Researcher: The target is a DUF6299 family protein from Amycolatopsis.

Target sequence: MSKRLATLATILATTGLLAAPPALADTSTITIDASGPLTVASAKVSGTYRCDRPVTPQTVFVSTSLGQNGISRTIGHGTFANCDGQPHSYTASGTFTEPPFVSGPVKATSLLMSLAATGLPLPNFLATATRDLSWQQ

Starting minibinder: QEIDYRFIFTIDLPVDEQKLEMMRPFLKMGLLKEFKESGSKIDGDIEIIYIFKNNGKEYTLRFILDKDDN

Backbone model:
Amino acid sequence: MSKRLATLATILATTGLLAAPPALADTSTITIDASGPLTVASAKVSGTYRCDRPVTPQTVFVSTSLGQNGISRTIGHGTFANCDGQPHSYTASGTFTEPPFVSGPVKATSLLMSLAATGLPLPNFLATATRDLSWQQ
Amino acid sequence: QEIDYRFIFTIDLPVDEQKLEMMRPFLKMGLLKEFKESGSKIDGDIEIIYIFKNNGKEYTLRFILDKDDN
């Protein structure tokens, strides 16, 4: 049986929780390949990343989004990154049901990010890249 | 409002609105993984709030977890 305190809210609004120090070296990289125009049916962004083996347990991801005129949409569901100090390829692809983009430039952004794998999932950004691509309706 | 527990975490991170939304699903996955690995069952409504600070601006991600997330 669950007790609910509908009139009580507990807020711990103070100085931030101390995160563990970053576990990864500051030498991580990510790139975005050039490509032809993207469409709702064929939105695909690829590239290469590299990150060193973490000294503390981390889960590392690649995520890619497209932006245009202040609106952005993430492509696909992201992918786990293999951080072994070697370059690896990635592909972000998916189908948009209702993309708000018009024909013209879109900005692809790829983000290599980590979460502490034990304890509080503290995020960190390891590398980011942007590239102007074309959208075609 | 039926929140049993509320946790607020403040973190310095060079985020903007785009990166905030890119991070949202992975951060939720990490939270659920932590509950699972700790052996804790979610037996009420838990609100988890991340406040990210970047150059004097605040960005907030809010998650509500309940028994359906077990």

All structures and binding outcomes here are computed predictions rather than laboratory measurements.

The first trial makes the binder swaps K19H, M23W and L27V. What happens?

Modeller: They are predicted to destabilize the complex severely, leaving no reliable pose. In the starting binder's helix, K19 lies against target L111 and F125, M23 against M113, P123 and F125, and L27 against P121. Tryptophan may crowd that patch, but these swaps cannot be judged separately.

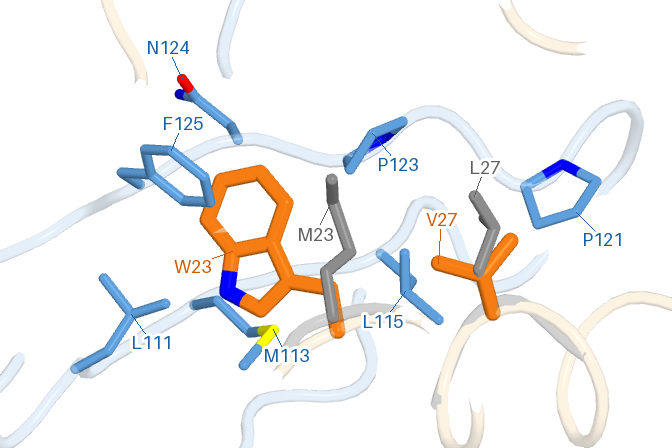
M23W and L27V laid onto the earlier pose near target M113, P121 and F125, with old side chains gray, new ones orange and target residues blue. In every panel, a dashed line is a polar contact in that particular model; a bond that most other predictions lack is treated as absent in the text.

Researcher: What about I8L, D43N and F52W?

Modeller: That trial comes out far behind in the prediction. Binder strand residue 8 gives up target L12 and only grazes T10 and I11, while loop residue 43 loses its backbone hydrogen bond to target S2. W52 still meets target P123, but binder L13 lets go of P123 through F125.

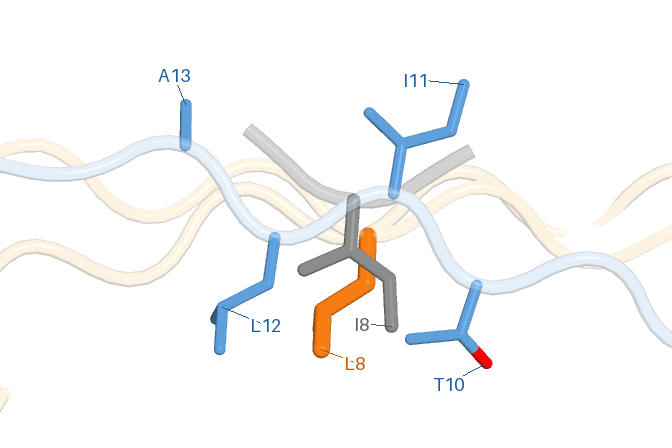
I8L beside target T10, I11 and L12.

Researcher: And I11Q, P14N and N55E?

Modeller: These are predicted to stabilize the complex, and all carry forward into the parent sequence, the best so far. Binder strand residue 11 trades a nonpolar contact with target L122 for contact with P123 and a hydrogen bond to its backbone. Glutamine's amide plausibly satisfies an exposed backbone group, though its share is uncertain. In the binder's loops, N14 hardly reaches target F125, which proline touched, and residue 55 remains unengaged.

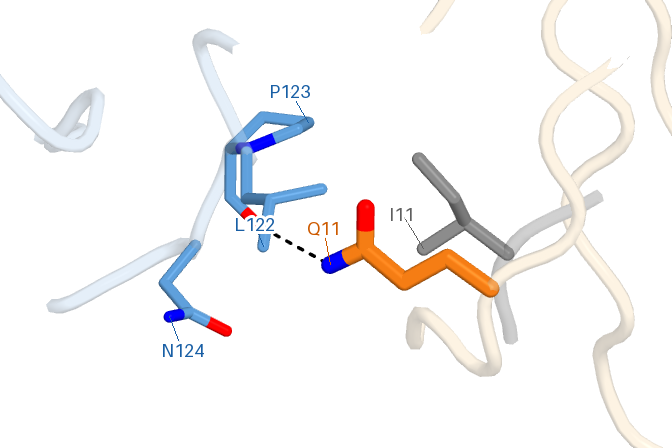
I11Q beside target L122, P123 and N124.

Researcher: From that parent, how do Q11K, M29E and Y50F fare?

Modeller: They fall far behind in the prediction. Binder K11 loses the bond to target P123, and strand residue F50, lacking tyrosine's hydroxyl, loses the bond to target P121's backbone. Binder residue 29 has no lasting contact either way. The pose shifts, perhaps because both polar anchors are gone.

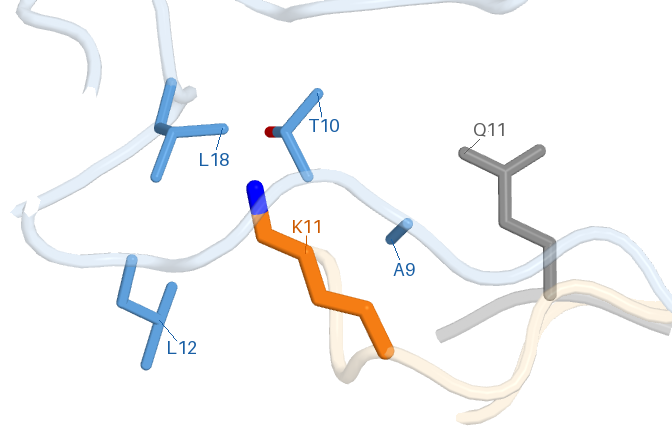
Q11K near target A9, T10 and L12.

Researcher: What do L13R, L31F and E34D do?

Modeller: They are predicted to destabilize the complex greatly. Binder loop residue 13 abandons nonpolar contact with target P123 and F125 and hydrogen-bonds to P123's backbone, while binder Q11 loses its bond there. In the helix, F31 keeps target P121, but the shorter D34 drops the bond to target G119's backbone.

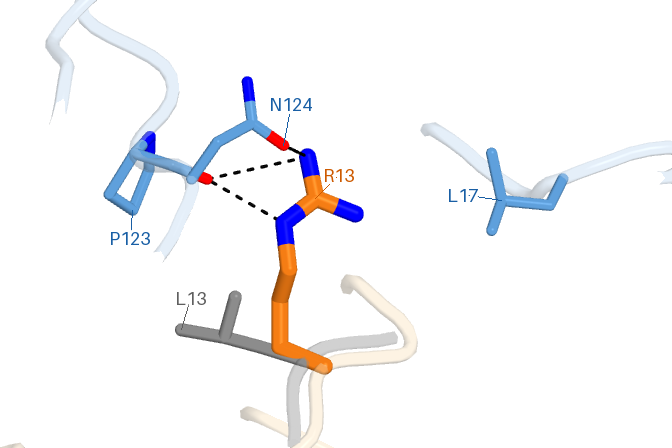
L13R beside target P123 and N124.

Researcher: How about F9N, Q18N and M22Y?

Modeller: The variant comes out far behind, with no dependable predicted pose. In the parent, binder F9 touches target L120, Q18 hydrogen-bonds to target S65 and T109, and M22 lies across target strand residues S63 through S65, T109 and L111. A rigid tyrosine may fit there less readily than flexible methionine.

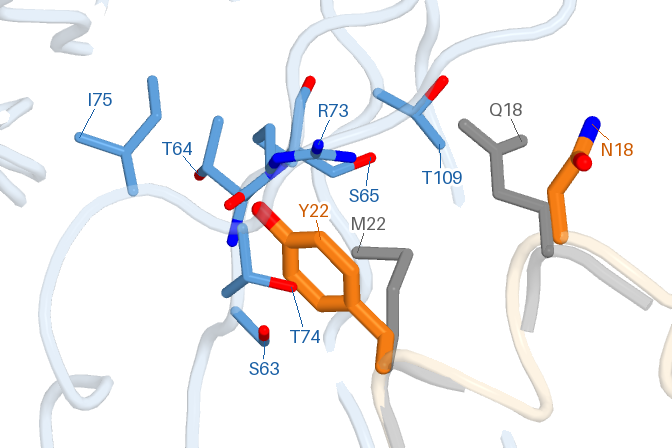
M22Y and Q18N laid onto the earlier pose near target S63, S65 and T109.

Researcher: Suppose the swaps are Q11L, N14H and M22Q.

Modeller: The prediction puts them far behind. Binder L11 still touches target P123 but cannot hydrogen-bond through its side chain, and H14 only brushes target F125, as asparagine did. Binder Q22 bonds to target S63 and T109, yet the pose shifts and binder Q18 loses its T109 bond. New hydrogen bonds need not mean a net gain.

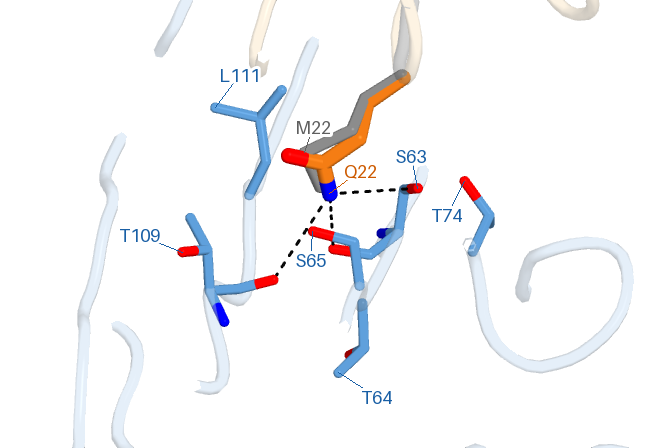
M22Q beside target S63, S65 and T109.

Researcher: What follows from Q18E, F26P and G30A?

Modeller: A large predicted destabilization. Binder E18 retains the bonds to target S65 and T109, and A30 settles against target P121. Binder P26 keeps target F61 and M113 but loses S63 and G78. Proline lacks a backbone amide hydrogen and may distort the helix, where E34 also loses its bond to target G119.

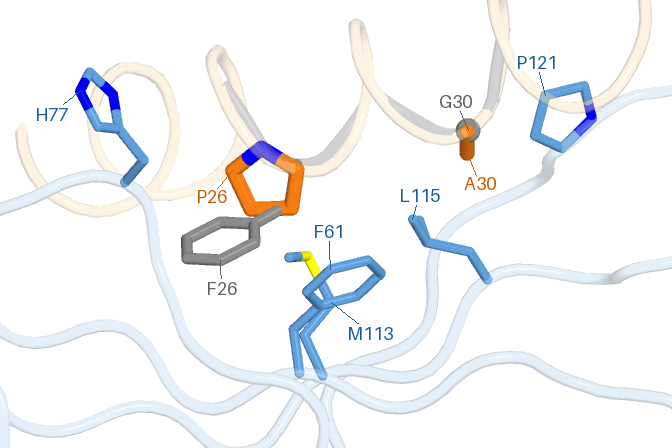
F26P and G30A near target F61, M113 and P121.

Researcher: And Q11D, L13F and L27V?

Modeller: They come out behind in the prediction. Binder F13 preserves contact with target P123 and F125, but the shorter V27 scarcely reaches target P121. The pose shifts, and binder D11 leaves target P123, possibly because a charged aspartate cannot donate a hydrogen bond as glutamine can.

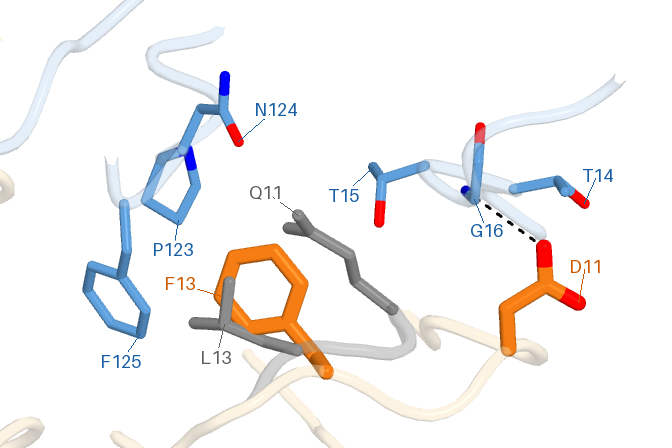
L13F and Q11D near target T14, T15, P123 and F125.

Researcher: Where do N14L, K33V and F52M land?

Modeller: Far behind in the prediction. Binder residue 14 still skims target F125, V33 loses a faint contact with target A117, and M52 stays against target P123. These modest local changes explain little, although the pose shifts and binder Q18 and E34 lose bonds to target S65 and G119.

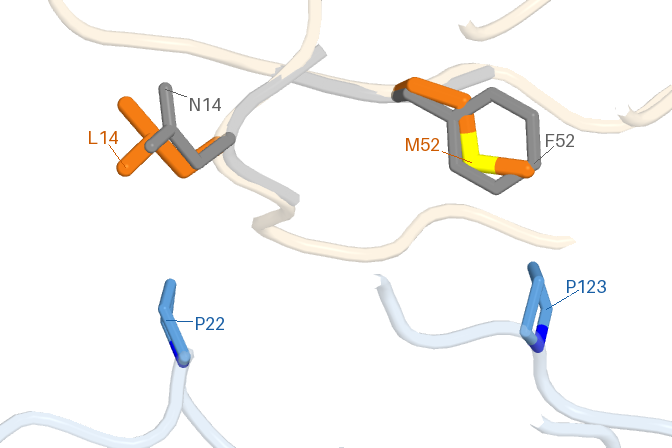
F52M and N14L near target P22 and P123.

Researcher: What about M23W, E34N and Y50M?

Modeller: Together they are predicted to destabilize the complex sharply, and no credible pose emerges. Binder residue 23 again gains bulk against target M113, P123 and F125, while the side chains that bonded to the backbone of target G119 and P121 are replaced. Any of these could matter.

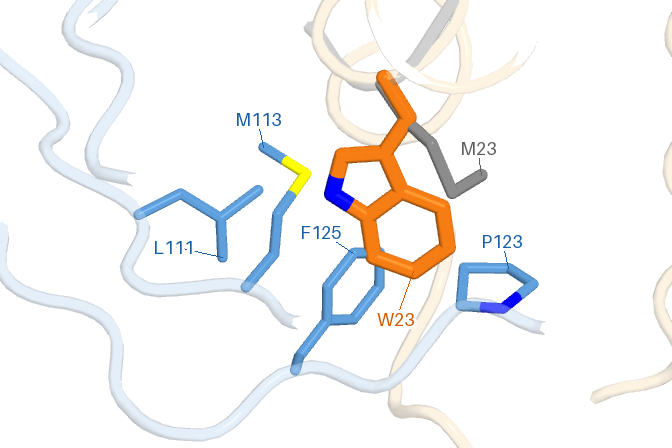
M23W laid onto the earlier pose near target M113, P123 and F125.

Researcher: How do M23E, G30N and F52I fare?

Modeller: They also come out far behind, without a trustworthy predicted pose. Glutamate would bring charge into the nonpolar patch under binder M23, which is probably costly. Binder residue 30 grows beside target L115 and P121, and residue 52 loses the ring that met target P123.

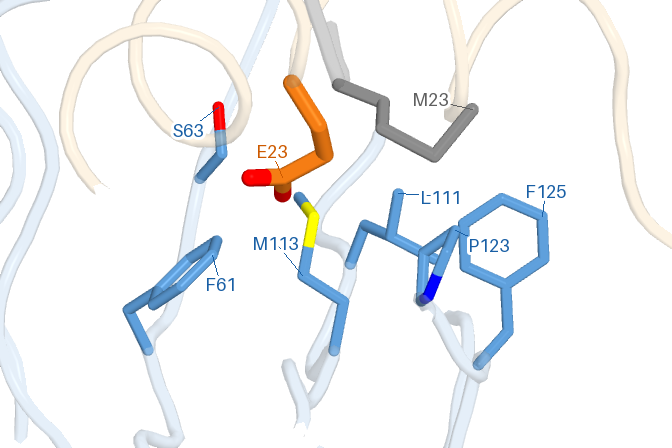
M23E laid onto the earlier pose near target M113, P123 and F125.

Researcher: And L13F, F26I and L31R?

Modeller: These are predicted to destabilize the complex. Binder F13 keeps its partners, and I26 holds target F61, S63 and M113 without G78. Binder R31 loses target P121, whose nonpolar ring may suit leucine better. The pose shifts, and binder Q11 separates from target P123.

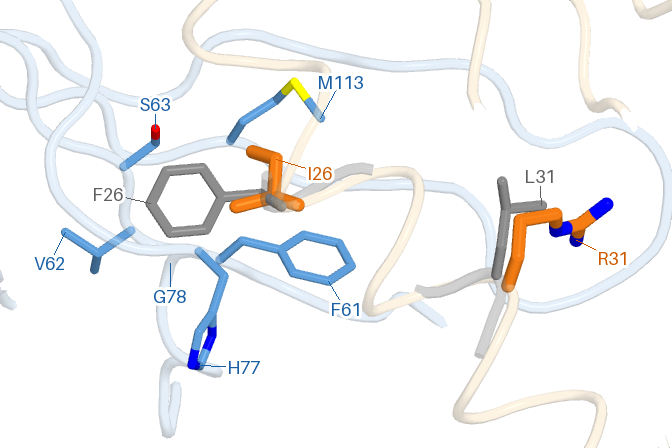
F26I and L31R near target F61, S63 and M113.

Researcher: What happens with Q18N, M22Q and L31Q?

Modeller: The prediction places them behind the parent sequence. Binder N18 bonds to target S65 and S72 instead of S65 and T109. Binder Q22 adds bonds to target S63, S65 and T109, and Q31 still touches target P121. Burying polar groups costs them their water, which may offset the added bonds.

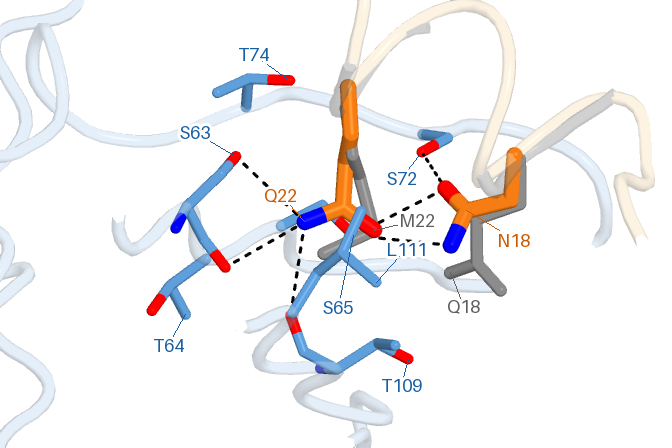
M22Q and Q18N near target S63, S65, S72 and T109.

Researcher: How about F9H, M23T and L31E?

Modeller: They are predicted to destabilize the complex heavily, leaving the pose unresolved. The original binder side chains all meet nonpolar target residues: F9 at L120, M23 at M113, P123 and F125, and L31 at P121. More polar replacements probably cover that surface poorly.

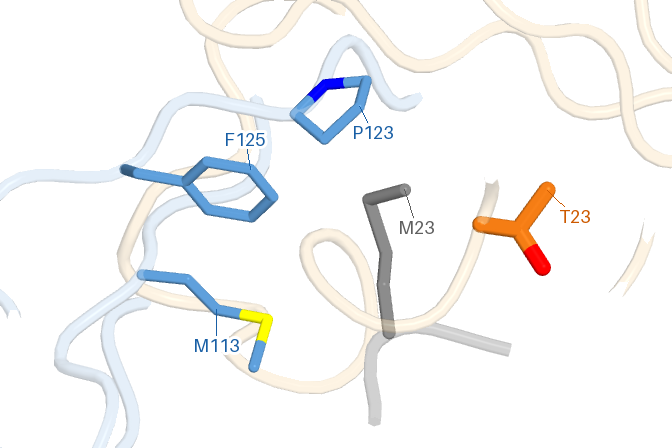
M23T laid onto the earlier pose near target M113, P123 and F125.

Researcher: What of L13N, L27M and Y50R?

Modeller: That set finishes far behind, again with no reliable predicted placement. It replaces binder L13 against target P123 and F125, L27 against target P121, and the tyrosine bonded to P121's backbone. Disturbing this proline-rich stretch from several sides may be too much.

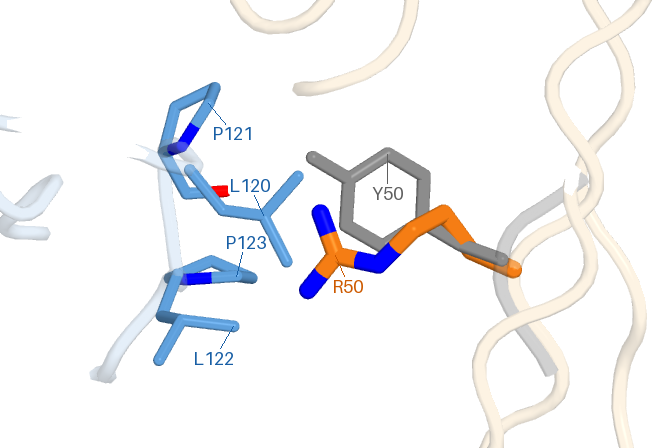
Y50R laid onto the earlier pose near target L120 through P123.

Researcher: And F26L, M29S and K53R?

Modeller: They come out ahead in the prediction, and all enter the parent sequence. Binder L26 keeps target F61, S63 and M113 while releasing G78. Binder S29 brushes target F61 and F80, and strand residue 53 stays unengaged. The pose shifts, bringing binder L27 against target M113 and L115. Leucine suits helices better than isoleucine or proline and may allow a closer fit, but no swap is isolated.

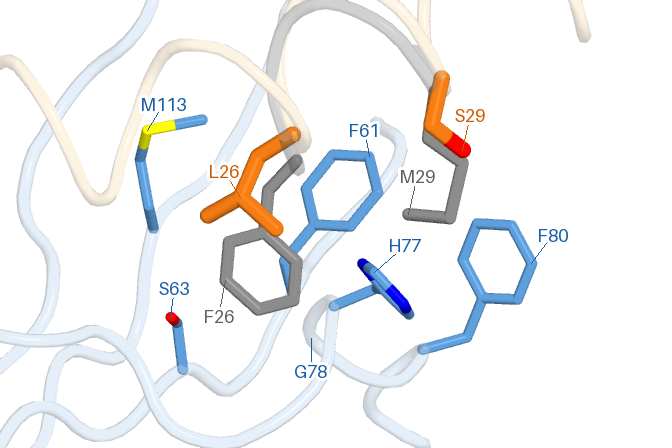
F26L and M29S near target F61, S63, F80 and M113.

Researcher: Which design is best overall?

Modeller: The one carrying I11Q, P14N, F26L, M29S, K53R and N55E. It comes out far ahead of the start, with a confidently predicted interface.

Final sequence: QEIDYRFIFTQDLNVDEQKLEMMRPLLKSGLLKEFKESGSKIDGDIEIIYIFRNEGKEYTLRFILDKDDN

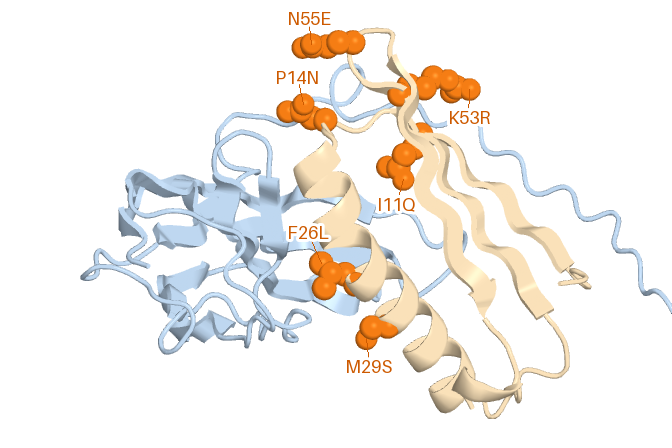
The whole final complex, target pale blue and binder pale orange, with changed side chains as orange spheres.

Researcher: What does this target want from a binder?

Modeller: The predictions favor a nonpolar helix face across the target's strands: methionine at binder 22 over target S63 through S65, methionine at 23 against M113, P123 and F125, and leucines at 26, 27 and 31 covering target F61, M113, L115 and P121. Binder L13 and V15 meet target F125, while the rings of F9 and F52 meet target P121 and P123.

They also favor well-placed hydrogen bonds: binder Q11 and Y50 to the backbone of target P123 and P121, and binder Q18 to target S65 and T109.

Since swaps always come in groups, the cautions are inferences. The predictions discourage removing those polar anchors, putting proline at binder 26, and placing polar or charged groups on the nonpolar face. Above all, they favor keeping binder M23, since every variant replacing it lacks a reliable pose.